Designing a nanobody against a Mucilaginibacter transcriptional repressor

The target is a transcriptional repressor from Mucilaginibacter, or possibly one domain of it. The binding site spans two helices and the loop between them.

Target sequence: MNYQTQIHRASKSRLTEKQKEYNRVNDLIVEFINTLTDTKDAEFLWLEITKKGYKMSITSFYSRLKKLVEAGLIIKIHVANNKFVYKSTLY

Starting nanobody: EVQLVESGGGLVQPGGSLTLSCAASGSISSLAITAWYRQAPGKKRELVAGIFRSGNPIYMDSVKGRFTISRDNAKNSVYLQMNSLRAEDTAVYYCAAEDPSSRSYMDYWGQGTLVTVSS

The predicted pose of the binder on its target:
């Protein structure tokens, strides 16, 4: 077993673990939104995710919502004057 | 960076009111969120209320309708008006804020101000 093989395995394992956690938190965000029958703004959603123990900056949260909308997993709605709400694709 | 200094804590009877202030050393209007946390003895620190750069406020359910967060950009300060205080509101209250470029949850923390609600 050589040193390069060890480094490669550890690096792949670390990236997979970080990617799994990133995806898991995104899945939890979508799952939470899917429990809602109405629309909510980003700040409400951030607060609810924070209450569940998933602490992240509000800036990171906006970025995740953007990616989830682009992926078609949630819907973003413009309601007025640069105000946006989000809803489940199920309702 | 940004320093946050809380004031306005004290002893108050149940049903009473108190106003907490958080003064910032830098521009408070540029922060992504400025928030109040509290920590009661033996409990984890918990978010109480926050105000986003937009001016949009959020509140924990336990304080909705009783507490009001506000921001005065000219005074570089955020306030927490606490009405109808209860014994369970007894805690050290902390001001915290997030830099908009940060990947961290909350970048800046004050030293705290004690609120005691007791007969």
């Amino acid at each position: 077993m050589n040193y390069q093989t060890q480094i490669h395995r550890a690096s792949k394992s670390r990236l997979t673990e970080k990617q799994k956690e990133y995806n898991r938190v995104n899945d939890l965000i979508v799952e939470f939104i899917n429990t809602l029958t109405d629309t909510k703004d980003a700040e409400f959603l951030w607060l609810e995710i924070t209450k569940k123990g998933y602490k992240m900056s509000i800036t990171s949260f906006y970025s995740r919502l953007k990616k989830l909308v682009e992926a078609g997993l949630i819907i973003k709605i413009h309601v007025a004057n640069n105000k946006f709400v989000y809803k489940s694709t199920l309702y | 960076e940004v320093q946050l200094v809380e004031s306005g804590g004290g002893l108050v009877q149940p049903g009473g009111s108190l106003t907490l202030s958080c003064a910032a050393s830098g521009s408070i209007s540029s922060l992504a969120i400025t928030a109040w946390y509290r920590q009661a003895p033996g409990k984890k620190r918990e978010l109480v209320a926050g105000i986003f750069r937009s001016g949009n406020p959020i509140y924990m359910d336990s304080v909705k309708g009783r507490f009001t967060i506000s921001r005065d950009n000219a005074k570089n300060s955020v306030y927490l008006q606490m009405n109808s205080l209860r014994a369970e509101d007894t805690a050290v209250y902390y001001c915290a804020a997030e830099d908009p470029s940060s990947r961290s949850y909350m970048d800046y923390w004050g030293q705290g101000t004690l609120v005691t609600v007791s007969s």

Residues are numbered sequentially along each chain, not by an antibody scheme. On the target, one helix presents Glu43, Trp46, Leu47 and Lys51, the loop includes Lys55 to Ser57, and the next helix begins at Ile58. The binder also starts with an Ile58, so watch the chain.

All structures and binding outcomes here are predicted; none is measured. Each design mutates the working design, the best so far, and is compared with it.

1. E98R and R103N both lie in CDR3. Binder Glu98 rests against target Ser57 and Ile58, hydrogen-bonding to the serine and the isoleucine's backbone, while binder Arg103 grazes target Ser57 and Ser60. Is this variant predicted to bind worse? Yes, far worse. No reliable binding pose emerges. Reversing the glutamate's charge plausibly destroys its hydrogen bonds, though the two mutations cannot be separated.

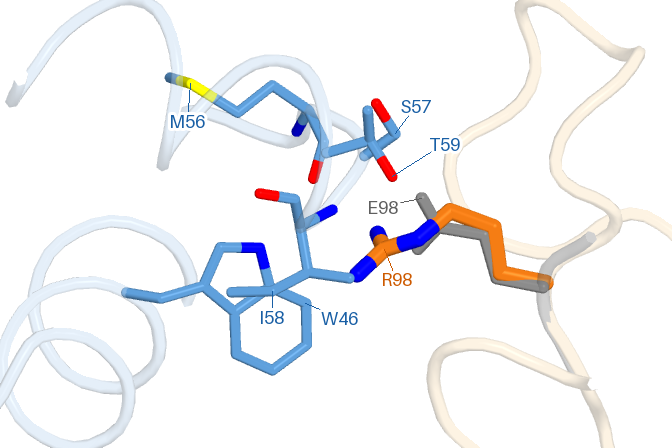
E98R is overlaid on the earlier pose near target Trp46 and Met56 to Thr59, with the old side chain gray, the new one orange and the target blue. These views use one predicted model apiece and draw its polar contacts as dashes; the discussion ignores those that don't recur across predictions.

2. Binder Ser102, in CDR3, hydrogen-bonds through its backbone to target Ser57. Could S102K give a tighter predicted hold? Yes, a tighter hold, and S102K joins the working design. The lysine makes no lasting target contact. Binder Glu98 trades a hydrogen bond to target Ser57 for one to Thr59, binder Pro100 loses its backbone bond to that threonine, and binder Tyr105 leaves target Trp46. These shifts do not clearly explain the gain.

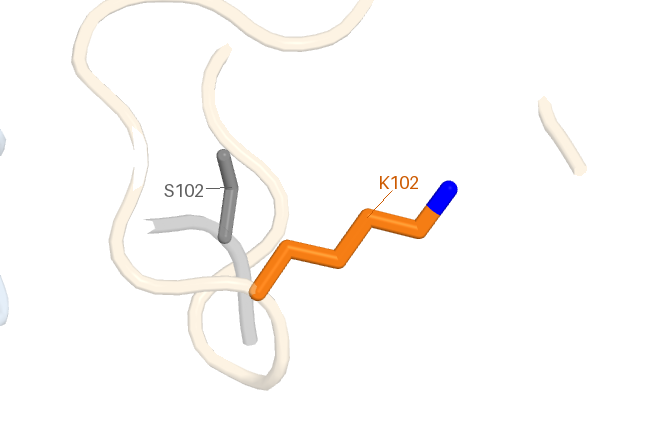
S102K is shown with no target residue near enough to draw.

3. In CDR2, binder Asn56 now only brushes target Asp41 and Glu43, while binder Ile58 lies against target Trp46 and Leu47. Is predicted binding gained or reduced with N56Y and I58L? Greatly reduced. The tyrosine meets target Glu43 and the leucine keeps both of isoleucine's partners, so the contacts leave the loss unexplained.

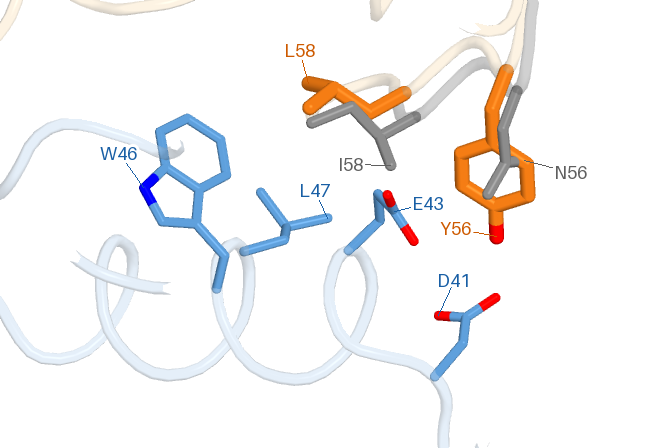
N56Y and I58L appear with target Asp41, Glu43, Trp46 and Leu47.

4. Binder Phe52, in CDR2, nestles among target Glu43, Trp46 and Ile58, and binder Glu98 hydrogen-bonds to the target backbone at Ile58 and Thr59. Tighter or looser modelled binding after F52V and E98N? Much looser. No dependable complex results. Losing either the aromatic ring or the negative charge could be responsible.

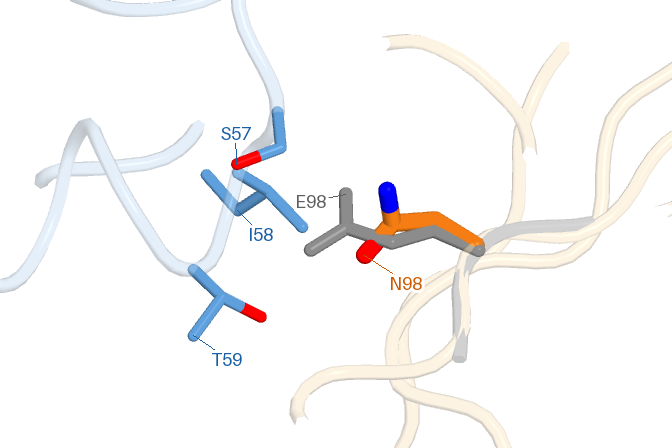
E98N is overlaid on the earlier pose beside target Ser57, Ile58 and Thr59.

5. F52L alone replaces the binder ring that touches target Glu43, Trp46 and Ile58. For predicted binding, does it help, hurt or do neither? It hurts badly. Leucine reaches only target Glu43, which binder Ile58 now also touches, and framework Met60 loses target Lys51. A smaller, branched side chain probably cannot replace a flat ring against the tryptophan.

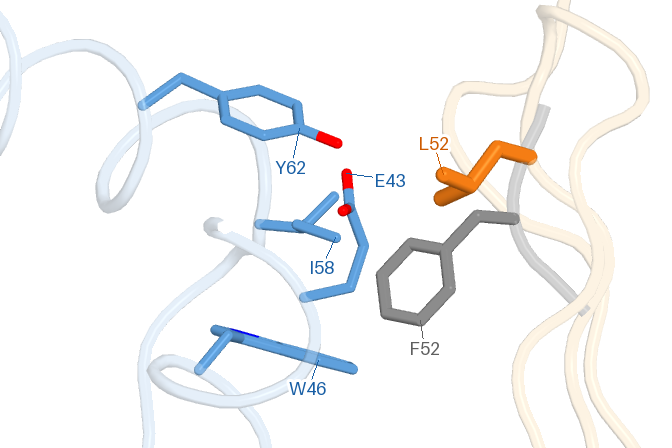
F52L appears with target Glu43, Trp46, Ile58 and Tyr62.

6. Binder Ile33, in CDR1, bridges target Trp46 and Ile58. Is the I33Y variant expected to bind worse? Yes, far worse. Tyrosine keeps only the tryptophan contact, and the salt bridge from framework Asp61 to target Lys51 disappears. A rigid, bulky ring here may push the binder out of position.

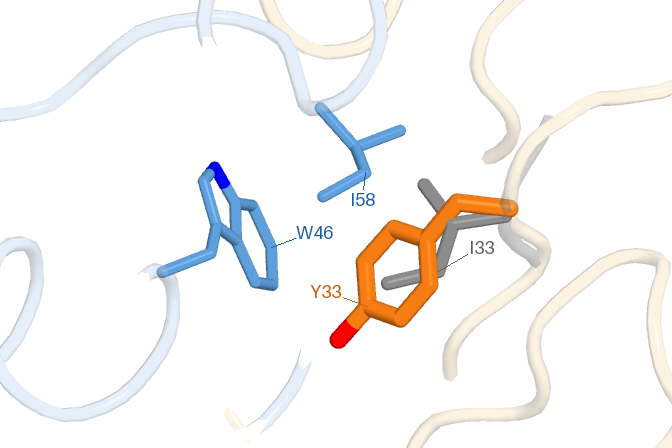
I33Y appears with target Trp46 and Ile58.

7. Binder Glu98 touches target Ser57 and hydrogen-bonds to target Ile58 and Thr59. Could E98H tighten the predicted hold? No, it is far looser, with no trustworthy pose. The first turn of a helix exposes backbone NH groups that welcome a carboxylate, and a mostly neutral histidine is likely a poor substitute.

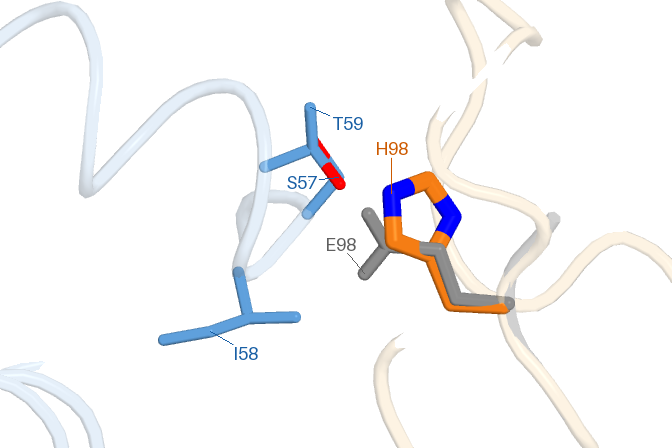
E98H is overlaid on the earlier pose beside target Ser57, Ile58 and Thr59.

8. Binder Pro100, in CDR3, just skims target Thr59. Is computed binding gained or reduced with P100Q? Neither; it is about unchanged, and the mutation is not kept. Glutamine also skims the threonine, while binder Tyr105 regains target Trp46. The side chain at this position seems peripheral.

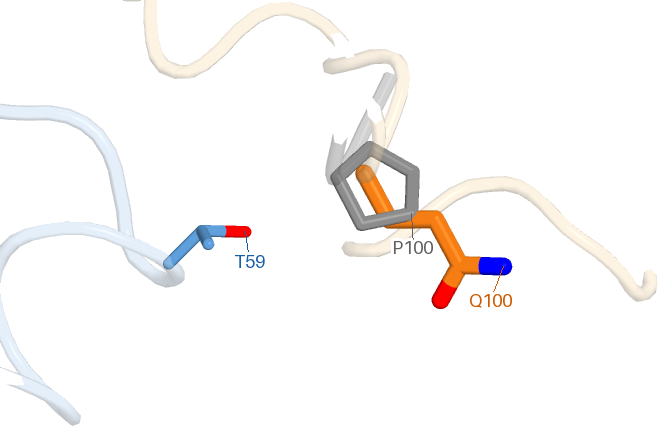
P100Q appears with target Thr59.

9. Binder Ile33 and Phe52 both contact target Trp46 and Ile58, and the phenylalanine also meets target Glu43. Tighter or looser predicted binding after I33L and F52M? Much looser. The leucine misses target Ile58, the methionine misses target Trp46, and binder Ile58 loses target Leu47. Both replacements are hydrophobic, which suggests that shape matters too.

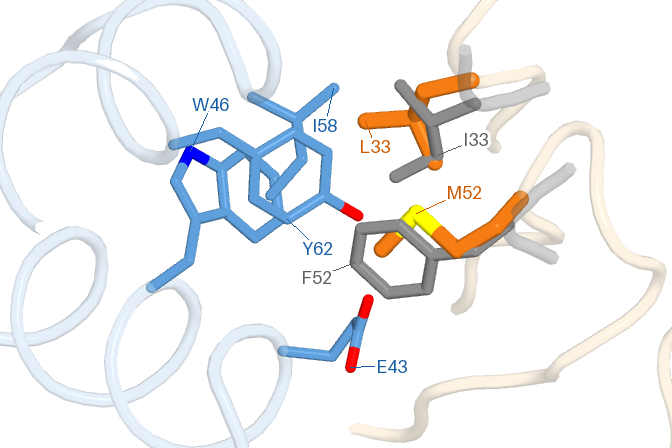
I33L and F52M appear with target Glu43, Trp46, Ile58 and Tyr62.

10. I33F puts a ring where binder Ile33 spans target Trp46 and Ile58. Rate its predicted effect: helpful, harmful or neutral? Harmful, though less so than I33Y. Phenylalanine touches only target Trp46, binder Ile58 loses that tryptophan, and the framework salt bridge breaks again. Ring bulk, even without a hydroxyl, appears to fit poorly.

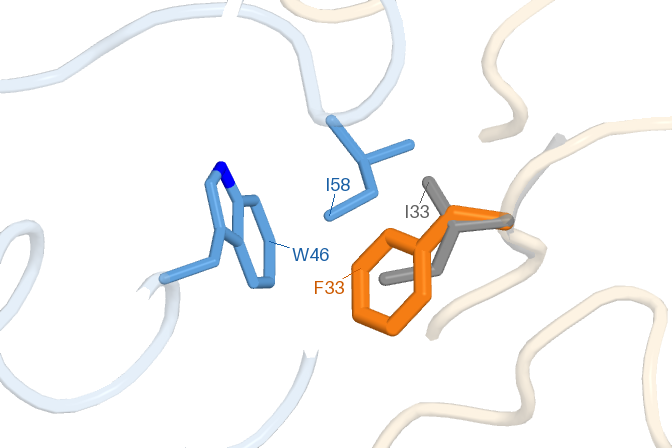
I33F appears with target Trp46 and Ile58.

11. E98L replaces the binder glutamate that hydrogen-bonds to target Ile58 and Thr59. Is this variant predicted to bind worse? Yes, far worse. It finds no convincing placement, probably because a hydrocarbon side chain cannot accept hydrogen bonds from the exposed backbone.

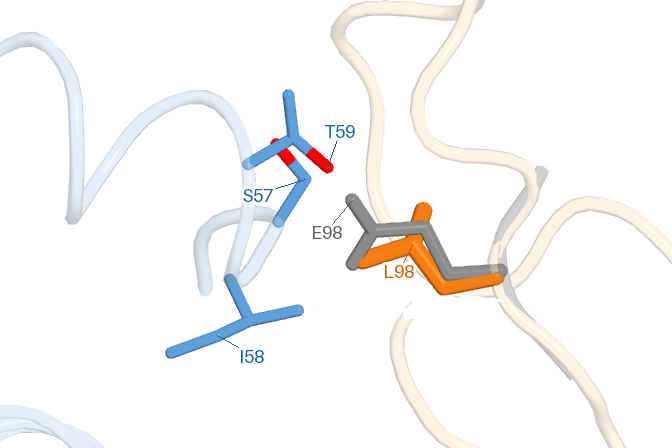
E98L is overlaid on the earlier pose beside target Ser57, Ile58 and Thr59.

12. Binder Phe52 sits against target Glu43, Trp46 and Ile58, while Tyr59, also in CDR2, scarcely reaches target Leu47. Could F52Y and Y59E give a tighter modelled hold? No, a far looser one. The pose becomes uncertain. The added hydroxyl may crowd a snug site, but the new glutamate could also be responsible.

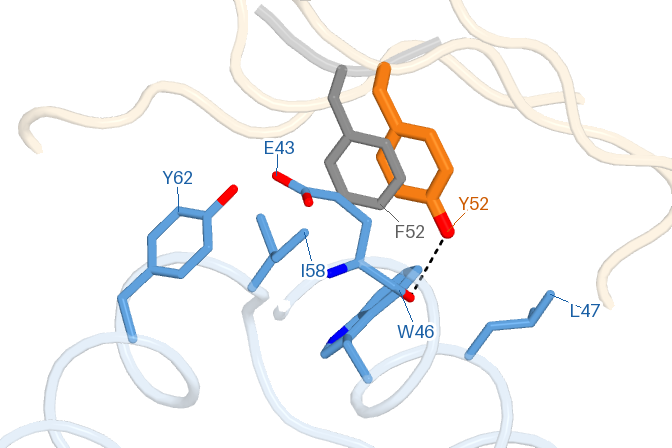
F52Y appears with target Glu43, Trp46, Leu47, Ile58 and Tyr62.

13. Binder Tyr105, in CDR3, leans on target Lys55 and Met56. Is predicted binding gained or reduced with Y105H? Neither, and the working design keeps tyrosine. Histidine covers the same loop residues. Binder Glu98 loses its hydrogen bonds to target Thr59, suggesting that these are dispensable.

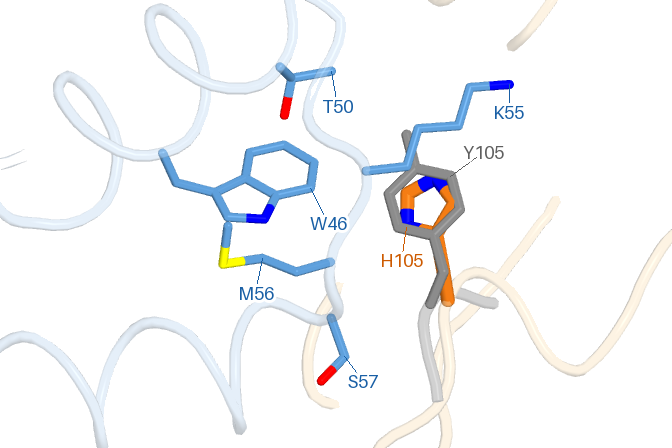
Y105H appears with target Trp46, Thr50, Lys55, Met56 and Ser57.

14. Binder Ile33 touches target Trp46 and Ile58, while binder Ile58 touches target Trp46 and Leu47. Tighter or looser computed binding after I33M and I58Y? Tighter, and both enter the working design. Each new residue keeps the old partners. Binder Ser54 and Asn56 gain hydrogen bonds to target Glu43, and the backbone of binder Arg103 gains one to target Ser60. Meanwhile, binder Phe52 loses target Ile58, and binder Glu98 loses its bonds to target Thr59. Flexible methionine and broad tyrosine may together seat the loops better around the tryptophan, but neither can be credited alone.

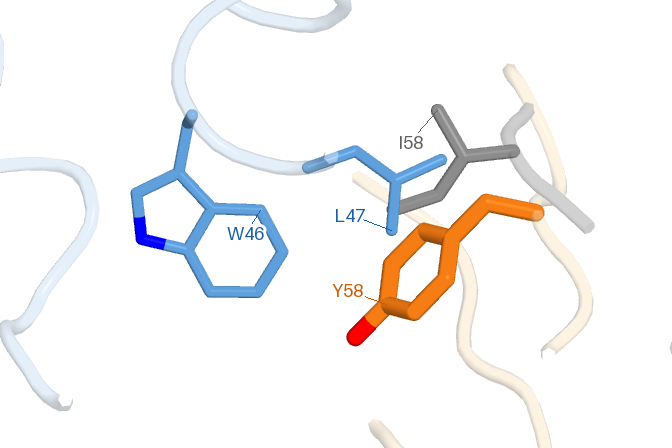
I58Y appears with target Trp46 and Leu47.

15. In CDR3, binder Ser104 grazes target Ser57, and binder Tyr105 rests on target Lys55 and Met56. Rate S104V with Y105I: are they predicted to help, hurt or be neutral? About neutral, and neither is kept. Both positions retain their contacts, so a ring seems optional at 105. Binder Pro100 regains its backbone bond to target Thr59, while binder Arg103 loses its packing there and its backbone bonds to target Ser57 and Ser60.

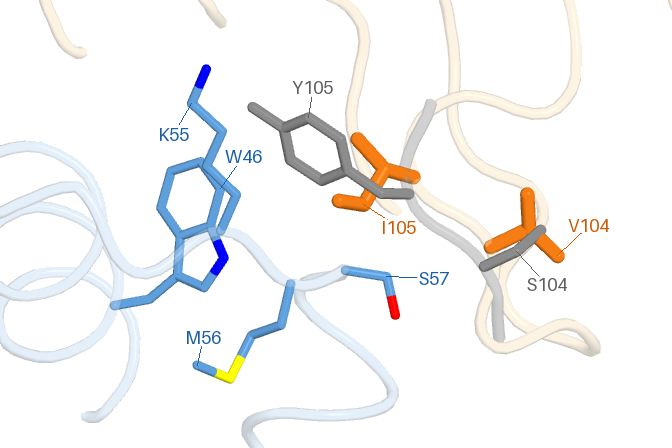
S104V and Y105I appear with target Trp46, Lys55, Met56 and Ser57.

16. Binder Phe52 now contacts target Glu43 and Trp46, while binder Glu98 touches target Ser57 and bonds to the backbone of target Ile58. Is the variant with F52Y and E98R expected to bind worse? Yes, far worse. No credible pose is found, as in the earlier pairs containing either mutation. Arginine likely suits the helix start poorly, but its share of the loss is unknown.

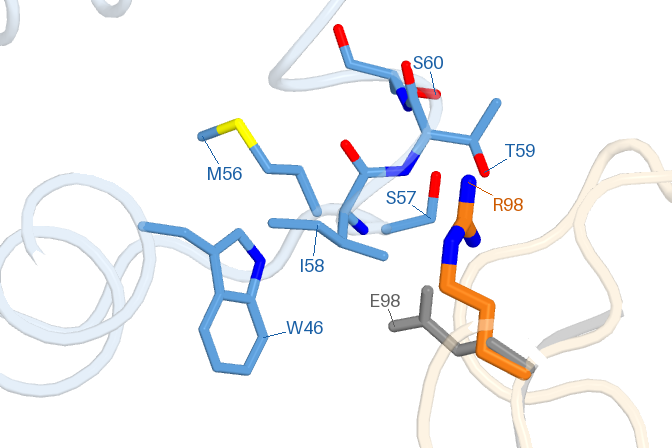
E98R is overlaid on the earlier pose near target Trp46 and Met56 to Ser60.

17. Binder Met33 bridges target Trp46 and Ile58. Binder Arg103 lies against target Thr59 and hydrogen-bonds to target Ser57, Ser60 and Ser63. Could M33F and R103D tighten the predicted hold? No, it is far looser. Phenylalanine trades target Ile58 for Leu47, and aspartate merely brushes target Ser57. Binder Tyr58 leaves target Trp46 and bonds to target Lys51, which loses both framework contacts. The interface appears to shift, and either mutation could drive that.

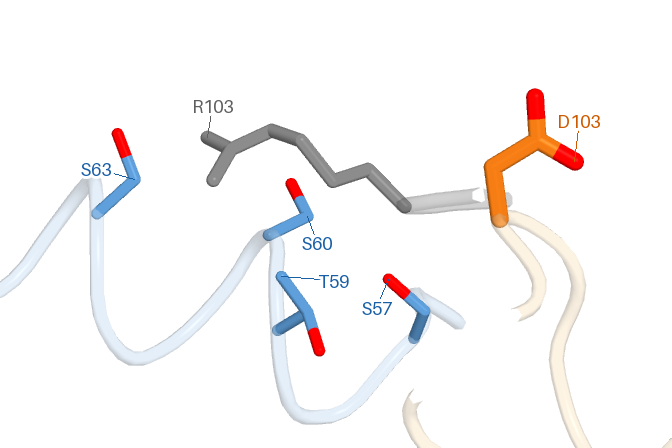
R103D appears with target Ser57, Thr59, Ser60 and Ser63.

18. F52R puts a positive charge where binder Phe52 meets target Glu43 and Trp46. Is predicted binding gained or reduced? Sharply reduced, with no well-defined complex. Any attraction to the glutamate apparently cannot make up for losing the ring beside the tryptophan.

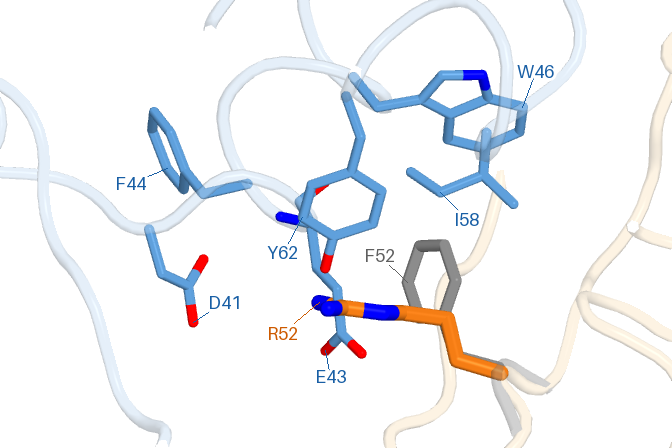
F52R is overlaid on the earlier pose near target residues including Asp41, Glu43, Trp46 and Ile58.

The best overall is design 14, carrying I33M, I58Y and S102K. It is predicted to bind far better than the starting nanobody, with a confidently modelled interface.

Final sequence: EVQLVESGGGLVQPGGSLTLSCAASGSISSLAMTAWYRQAPGKKRELVAGIFRSGNPYYMDSVKGRFTISRDNAKNSVYLQMNSLRAEDTAVYYCAAEDPSKRSYMDYWGQGTLVTVSS

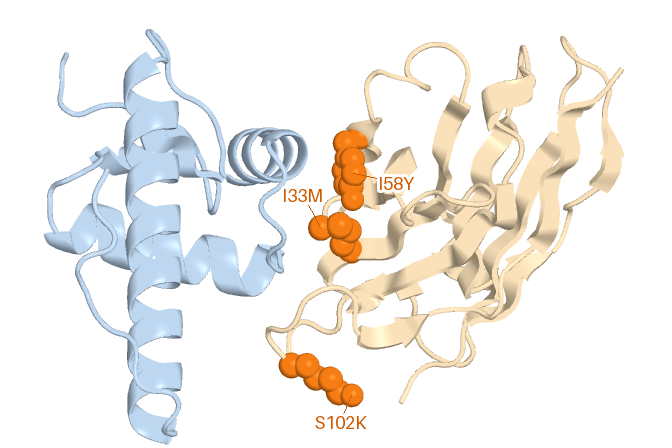
The final complex shows the target in pale blue, the binder in pale orange and the mutated side chains as orange spheres.

The predictions favor a binder that surrounds target Trp46 with closely fitting side chains: phenylalanine at 52, and methionine at 33 paired with tyrosine at 58. Position 33 does best when it also reaches target Ile58. They also favor glutamate at binder position 98, accepting a hydrogen bond from the backbone of that isoleucine.

Around this core, binder Ser54 and Asn56 bond to target Glu43, framework Met60 and Asp61 hold target Lys51, and binder Arg103 lines the second helix. Lysine is favored over serine at binder position 102 despite making no steady contact, while positions 100, 104 and 105 tolerate the substitutions tried. The predictions argue against placing aromatic rings at 33, replacing Phe52, or giving up the carboxylate at 98.